Side-chain swaps in a minibinder against a CENP-V/GFA domain protein

The target is a CENP-V/GFA domain-containing protein from Pseudomonadota, and the sequence used here may be a single domain of it.

Target sequence: MSKITGGCLCGEVRYEMEGVFNVAVCHCRECQYASGGGPNYIALVPTPAFAFTKGEPRRYTRPGGSGQAVTRIFCADCGTPLVSEIAMPIVAVKLGGLDDPAPYKAGVSVWTCEAQPWHPIDPAAPAFAKNPSG

The binder is a helical miniprotein of 67 residues.

Starting sequence: QSFLDSLSPAEKRSPAALQERIAERVAEEMMERGDMSYQEMMDLIWKYYDEAEEVARKNGGTFHSRR

Modelled complex:
């Protein structure tokens, strides 16, 4: 089975994941801090389908927009944001770390209530002010 | 039959074991279907969290679905 691979800019942290996931873009303020201003484009990957394969990333944990803990995982050497662990059976993998990010497109926009006016929002995709309710 | 039936009574009381089994089941279903939308994935996760909450309660434990 083909795996999708990625890692940080300097190559010291690497990962792989199965090719079955959903792509979303999150506009929340914490995602803006993590990205340096933009929203986060993320692959939502079931946790067992993702694994680090090289290196020791650094972790930073605090409550997210929902009040639940979010752990942001990044390369300590080059600073590349890589993954967020959330209180769900999925992980949020930043598209920017993929070795080949080009074929992916967000199918949903979330937390648009916190988007900056200069954030693009795809009018053809569902958009939610916060997370969709279940 | 529940996907949680494979767990021992001790595992059914363990939030970590329930969470891990849910994650495995979600991965299995996404791979089987191959074309599961964001909303379908979230609906599935919430369904399994609700099931785990009930299983834990019946076995003397606690698991919060947070719905």
């Amino acid at each position: 089975m083909s795996k999708i691979t990625g890692g940080c800019l300097c190559g010291e942290v690497r990962y792989e994941m199965e090719g079955v996931f959903n792509v979303a873009v999150c506009h929340c303020r914490e995602c803006q801090y993590a990205s340096g201003g933009g929203p986060n484009y993320i692959a939502l990957v079931p946790t067992p389908a993702f694994a680090f394969t090289k290196g020791e990333p650094r972790r930073y944990t605090r409550p997210g927009g929902s009040g639940q803990a979010v752990t942001r995982i990044f390369c300590a050497d080059c600073g590349t944001p890589l993954v967020s662990e959330i209180a769900m059976p999925i992980v949020a993998v930043k598209l920017g770390g993929l070795d080949d990010p080009a074929p992916y497109k967000a199918g949903v926009s979330v937390w648009t209530c916190e988007a900056q006016p200069w954030h693009p929002i795809d009018p053809a995709a569902p958009a939610f002010a916060k997370n969709p309710s279940g | 039959q529940s996907f949680l039936d494979s767990l021992s009574p001790a595992e059914k009381r363990s939030p970590a074991a329930l969470q891990e089994r849910i994650a495995e089941r979600v991965a299995e279903e996404m791979m089987e279907r191959g074309d599961m939308s964001y909303q379908e994935m979230m609906d599935l996760i919430w369904k399994y969290y609700d099931e785990a909450e009930e299983v834990a309660r019946k076995n003397g434990g606690t698991f919060h679905s947070r719905r």

The site on the target is largely nonpolar. It includes the strand residues F21, N22, L44, P46, I90 and V108, bordered by P48 in a helix and by M88, P89 and P132 in loops. The binder faces it with helix 2, helix 3 and the loop between them.

All structures and binding effects described here are computed predictions, not laboratory measurements. Each step makes one or two swaps in the running best, initially the starting design, and is judged against it. Target residues are labelled as such, and all others are the binder's.

Step 1. F63->L changes a loop residue that has no lasting contact with the target. The variant ranks worse and is set aside. It cannot be placed on the target with confidence, and the interface contacts do not explain why.

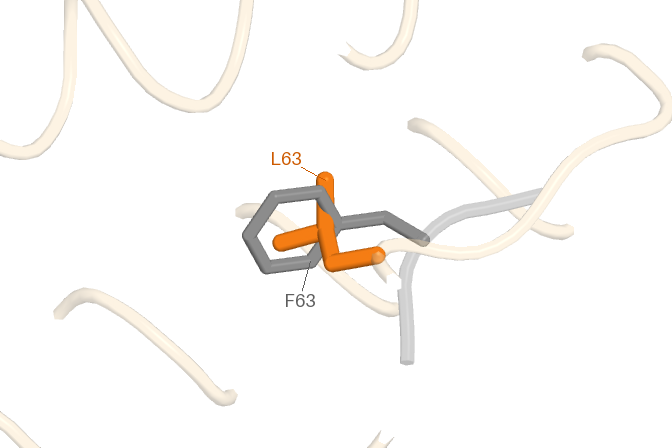
F63->L laid onto the earlier pose, with the old side chain gray and the new one orange; target residues, blue in the close-ups, are too distant to appear here. These views use one predicted model apiece and draw its polar contacts as dashes; the text goes by what most predictions agree on, which may be fewer bonds.

Step 2. E24->R in helix 2 is paired with S37->Q in the connecting loop. E24 only grazes target P48, and S37 only grazes target N22. The pair is expected to hurt and is dropped. No reliable binding geometry emerges, and the charge reversal cannot be separated from the longer loop side chain as a cause.

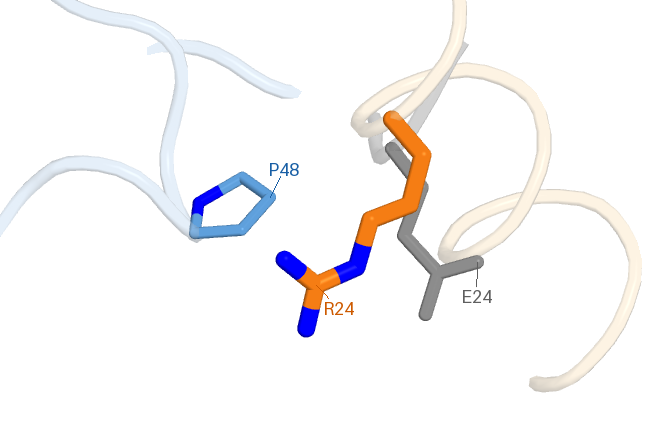
E24->R beside target P48.

Step 3. A23->G and V26->L both fall in helix 2, where A23 rests against target P48 and P89, and V26 scarcely reaches target P46 and P89. The modelled interaction gets stronger, and both swaps enter the running best. G23 makes only glancing contact, while L26 settles against target F21, P46 and I90. Nearby, Q19 gains a hydrogen bond to the backbone of target A87, although some contacts elsewhere disappear, including that of A27 with target P48. Leucine plausibly fills a nonpolar space that valine is too short for, and glycine may let the helix shift, but neither can be credited alone.

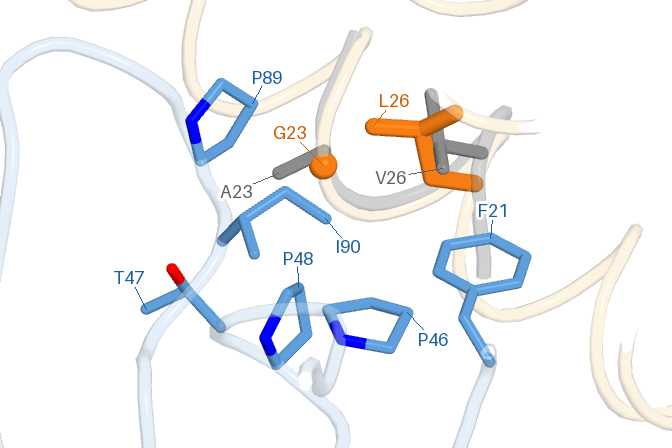
V26->L and A23->G among target F21, P46, P48, P89 and I90.

Step 4. M42->V shortens a helix 3 residue lying against target M88, and R66->V replaces a tail residue with no persistent contact in the running best. Together they are predicted to destabilize the complex and are not kept. V66 meets target Q68, but V42 no longer holds against the target. A short, branched side chain probably cannot span the distance that methionine does.

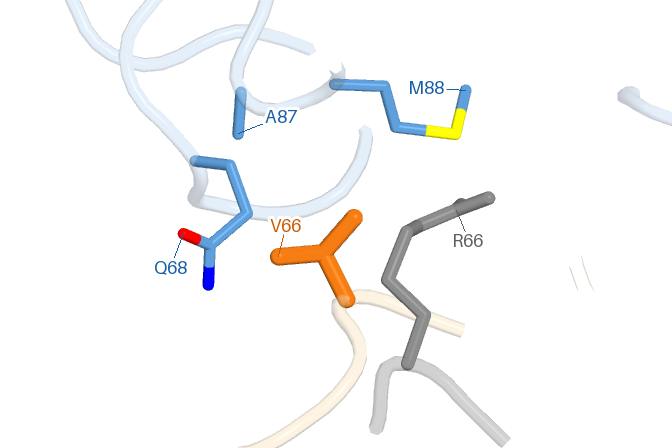
R66->V near target Q68, A87 and M88.

Step 5. In helix 3, M41->Y alters a contact with target F21 and L44, and Y49->I alters one with target P89. This variant ranks far worse and is discarded. Its position on the target is uncertain. A rigid ring may crowd the space that flexible M41 occupies, or isoleucine may fall short of the target proline.

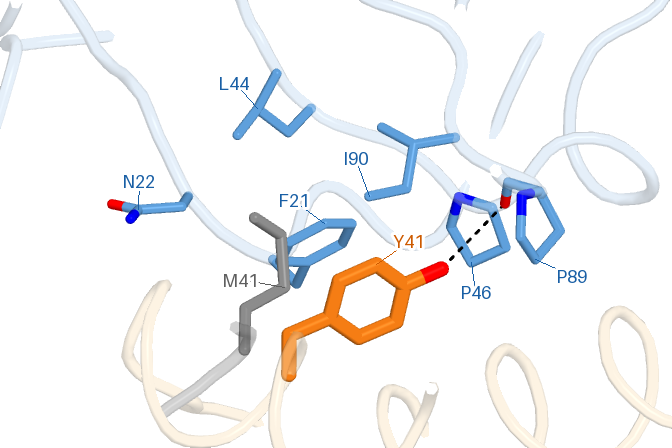
M41->Y with target F21, N22, L44, P46, P89 and I90.

Step 6. Y38->Q replaces a helix 3 tyrosine that nestles among target N22, A24, L44, V108, V110 and P132 and hydrogen-bonds to target N131. The swap is predicted to be severely damaging, so Y38 stays. No convincing complex is found. Glutamine can form hydrogen bonds, but it presumably lacks the broad, flat surface needed to cover this mostly nonpolar patch.

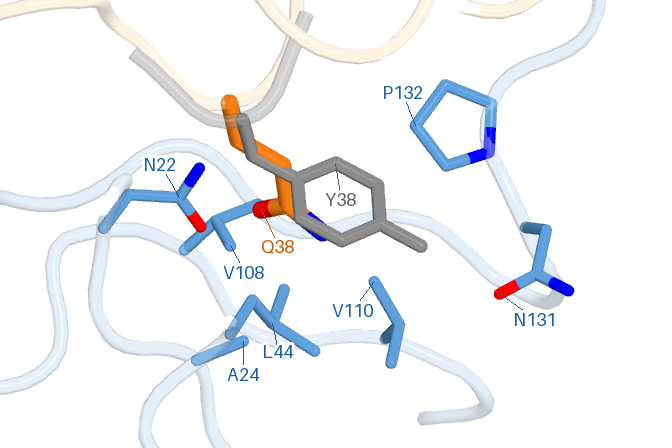
Y38->Q laid onto the earlier pose, among target N22, A24, L44, V108, V110, N131 and P132.

Step 7. L26->V restores valine where leucine contacts target F21, P46 and I90, while A27->I enlarges a neighbour that touches target P46. The modelled interaction gets much weaker, and neither swap is retained. The binder has no dependable placement. Valine may reopen a gap while isoleucine holds helix 2 away from the surface.

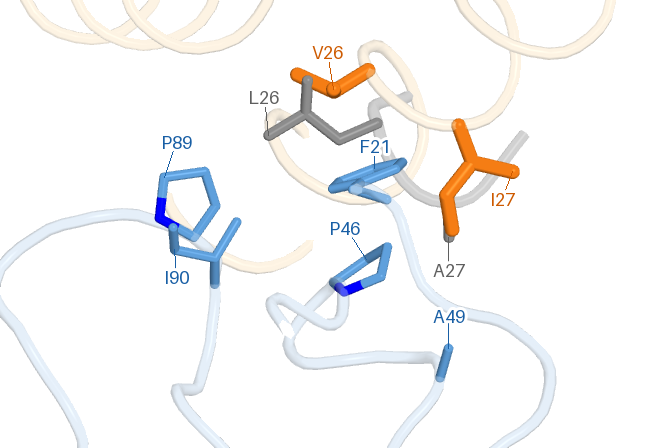
L26->V and A27->I facing target F21, P46, A49, P89 and I90.

Step 8. Q19->K and M30->Y lie toward opposite ends of helix 2. Q19 bonds to the backbone of target A87 and touches target P89, while M30 runs along target E18, G19, V20, F21 and P46. The combination ranks worse, leaving the running best unchanged. K19 keeps the hydrogen bond but loses target P89, and Y30 loses target E18 and P46. Poorer packing against either proline could account for the result.

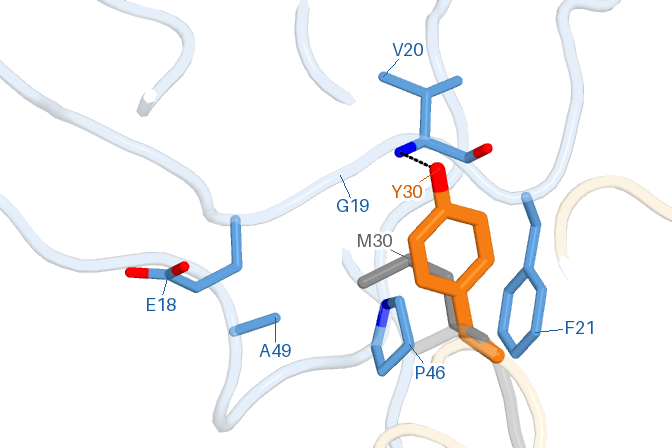
M30->Y alongside target E18, G19, V20, F21 and P46.

Step 9. Y38->T and W46->N exchange two aromatic residues of helix 3 for small polar ones. Y38 covers the patch around target L44, V108 and P132, and W46 leans on target S133 and G134. The swaps are expected to hurt greatly and are abandoned. The bound arrangement is unresolved. Given step 6, losing the tyrosine ring may be enough, so the role of W46 remains open.

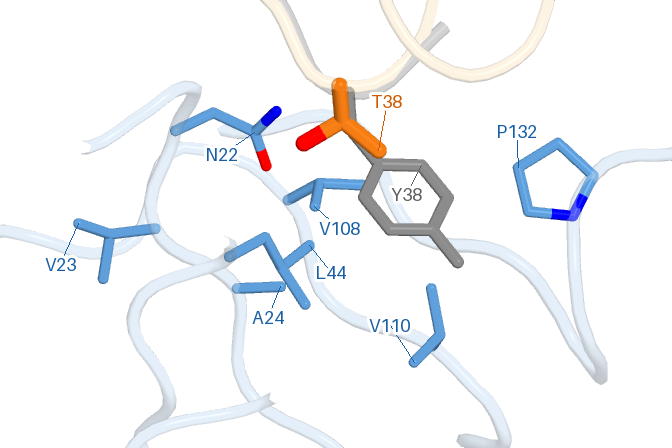
Y38->T laid onto the earlier pose, with target N22, A24, L44, V108, V110 and P132.

Step 10. M30->Q puts an amide where methionine meets target E18 through F21 and P46, and R67->H changes the last residue, which brushes target G134. The pair is predicted to be tolerated, ranking about level, and the running best stands. H67 makes no lasting contact. Q30 loses target E18 but keeps the other packing partners and hydrogen-bonds to the backbone of target V20. That bond may offset the cost of placing a polar group in the interface.

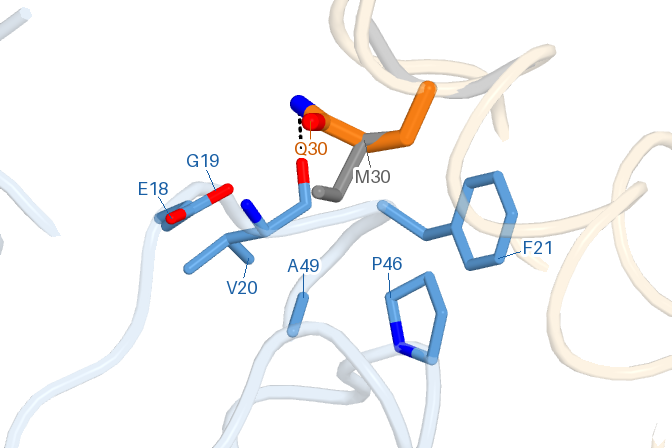
M30->Q next to target E18, G19, V20, F21 and P46.

Step 11. M36->R is combined with R67->L. In the connecting loop, M36 lays its side chain on target F21, and its backbone hydrogen-bonds to target N22 and to the backbone of target F21. R67 merely skims target G134. The variant is predicted to destabilize the complex strongly and is dropped. It yields no trustworthy pose. Position 36 is the likelier cause, since a charge beside the target's phenyl ring could unsettle the loop and its hydrogen bonds.

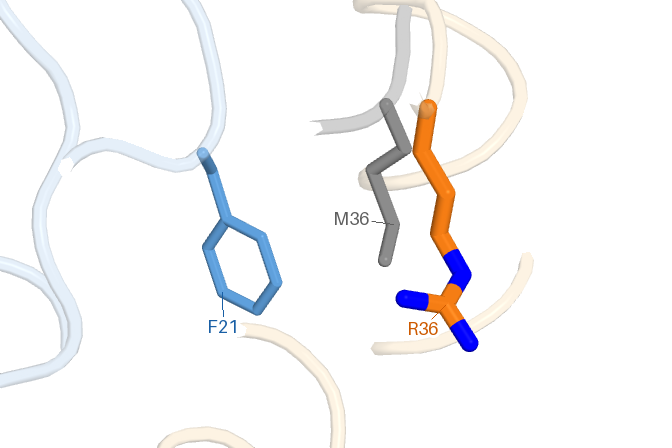
M36->R laid onto the earlier pose, beside target F21.

Step 12. Y38->G removes the whole side chain from the patch that includes target A24, L44, V108, V110 and P132. The result ranks far worse and is not carried forward. As with glutamine and threonine here, the binder cannot be positioned reliably. Glycine may also loosen helix 3, but the missing ring is the explanation that fits all three variants.

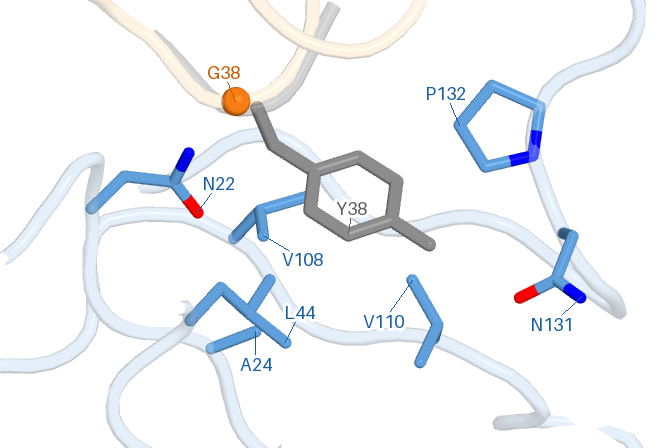
Y38->G laid onto the earlier pose, with target N22, A24, L44, V108, V110, N131 and P132.

Step 13. A27->I comes with M31->D, at positions that touch target P46 and target M1, respectively. The prediction is that they are highly damaging, and both are discarded. I27 reaches target P46, P48 and A49, while D31 has no stable partner. Although L26 gains target P89 and Q39 gains target P132, Q19 loses its bond to target A87 and M30 loses target E18 and V20. Together with step 7, this suggests that bulk at position 27 displaces helix 2, though aspartate near target E18 could also be repulsive.

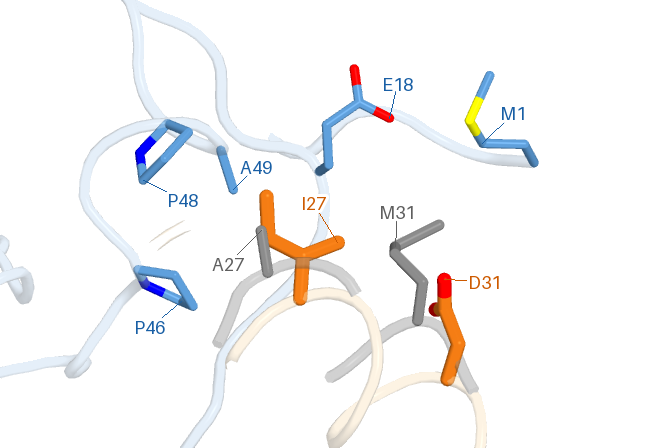
A27->I and M31->D with target M1, E18, P46, P48 and A49.

Step 14. M30->L is a single swap at the residue spanning target E18 through F21 and P46. It is predicted to be advantageous and joins the running best. L30 touches a smaller area, comprising target G19, F21 and P46. M31 also lets go of target M1, and W46 of target G134, so added contacts do not explain the gain. Leucine may fit the nonpolar centre of this patch while giving up less flexibility on binding than methionine does.

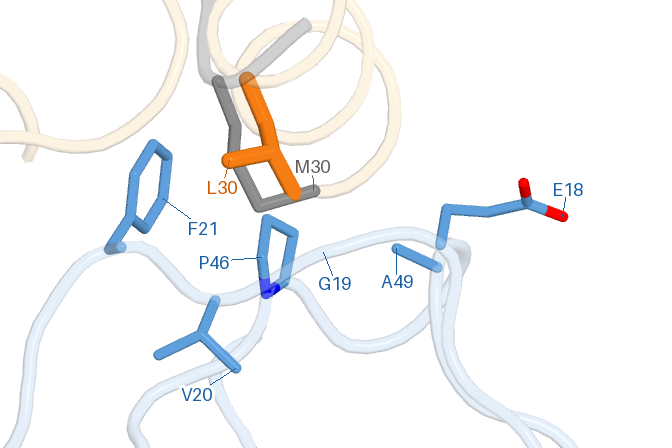
M30->L against target E18, G19, V20, F21 and P46.

Step 15. Q39->V and M41->W alter helix 3, where Q39 lightly touches target F128 and P132, and M41 sits on target F21 and L44. The modelled interaction becomes far weaker, so neither is kept. V39 has no regular contact, and W41 retains target F21 but not target L44. L26 loses target F21 and I90, and D35 also loses target F21. The large indole probably wedges its neighbours off the surface.

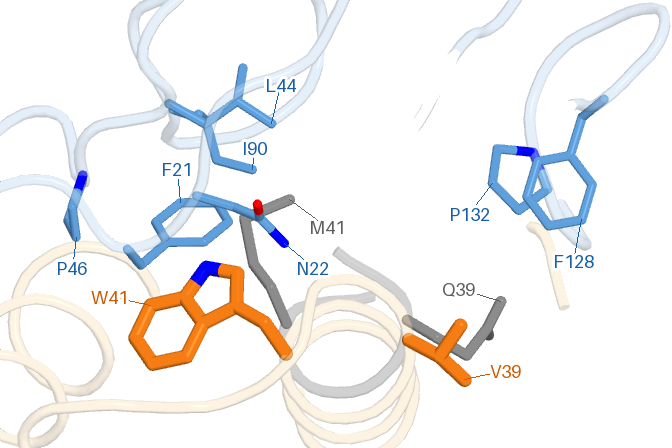
M41->W and Q39->V among target F21, L44, I90, F128 and P132.

Step 16. L26->F puts an aromatic ring in the space bounded by target F21, P46 and I90. This is expected to hurt badly, and leucine remains. No well-defined complex is obtained. Both side chains are hydrophobic, so the difficulty is probably one of size or shape.

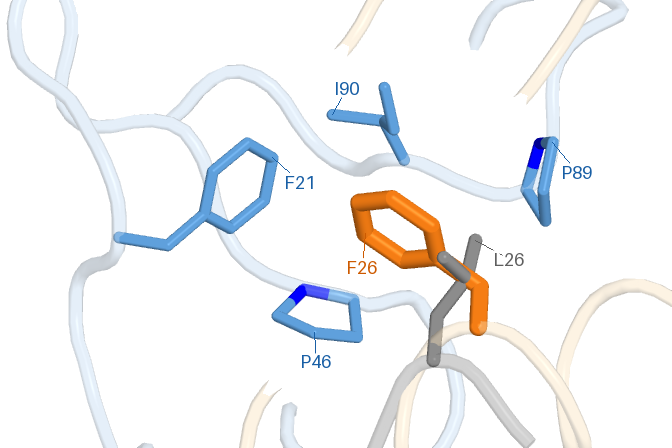
L26->F with target F21, P46, P89 and I90.

Step 17. E29->V changes a helix 2 residue with no sustained target contact, and D35->P changes a loop residue that rests on target F21. The pair is predicted to stabilize the complex and becomes part of the running best. V29 stays clear of the target and P35 only brushes target V20 and F21, so the contacts offer little explanation. Proline may stiffen the loop ahead of M36, or the removal of negative charge may suit a surface that carries target E18.

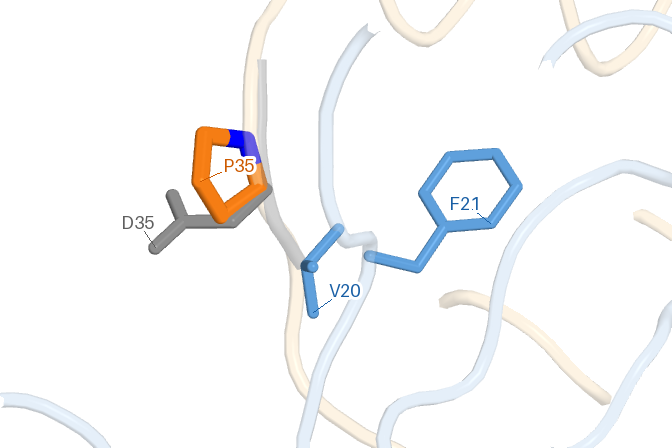
D35->P near target V20 and F21.

Step 18. L26->F is now paired with M31->R. L26 contacts target F21, P46 and I90, while M31 hardly reaches target E18. The variant ranks worse and is set aside. F26 keeps leucine's partners and adds target P89, R31 forms a salt bridge with target E18, and Y38 gains a hydrogen bond to target N131. However, A27 loses target P46, M42 loses target M88 and I45 loses target I90. In line with step 16, the ring may disturb the seating of both helices by more than the new contacts repay.

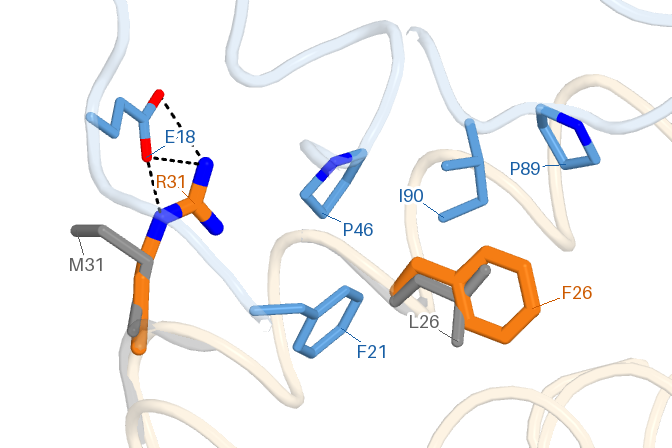
L26->F and M31->R with target E18, F21, P46, P89 and I90.

The best design overall comes from step 17 and carries A23->G, V26->L, E29->V, M30->L and D35->P. It ranks far better than the start, and its interface is predicted with confidence.

Final sequence: QSFLDSLSPAEKRSPAALQERIGERLAEVLMERGPMSYQEMMDLIWKYYDEAEEVARKNGGTFHSRR

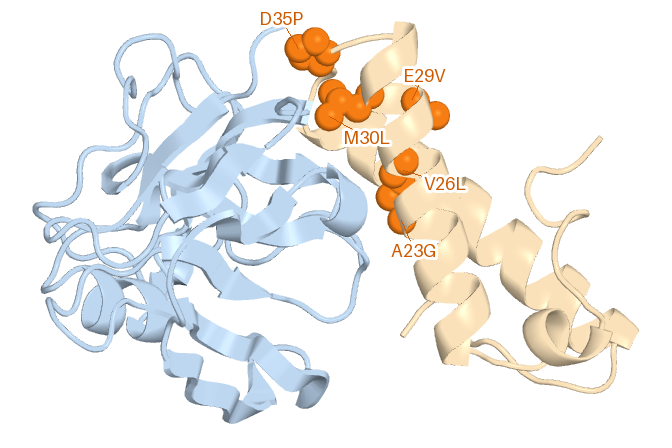
The final complex, with the target pale blue, the binder pale orange and the side chains that differ from the start shown as orange spheres.

Against this target, the predictions favor closely fitted nonpolar packing supported by hydrogen bonds to the backbone. The clearest preferences are for tyrosine at binder position 38, covering the patch around target L44, V108 and P132, and for leucines at positions 26 and 30, against target F21 and P46. Glutamine appears acceptable at position 30, where it can bond to the target's backbone.

Paired swaps give less direct support for a small residue at position 27 and flexible methionines at positions 36, 41 and 42. G23, V29 and P35 are likewise favored only as members of pairs. In the final model, Q19 and the backbone of M36 supply the hydrogen bonds, while I22, I45 and Y49 cover target M88 through I90. The predictions argue against removing the ring at position 38 or adding one at position 26 and, more tentatively, against bulk at positions 27 and 41 or a positive charge at position 36. Extra contacts are not expected to help when they come at the cost of the surrounding packing.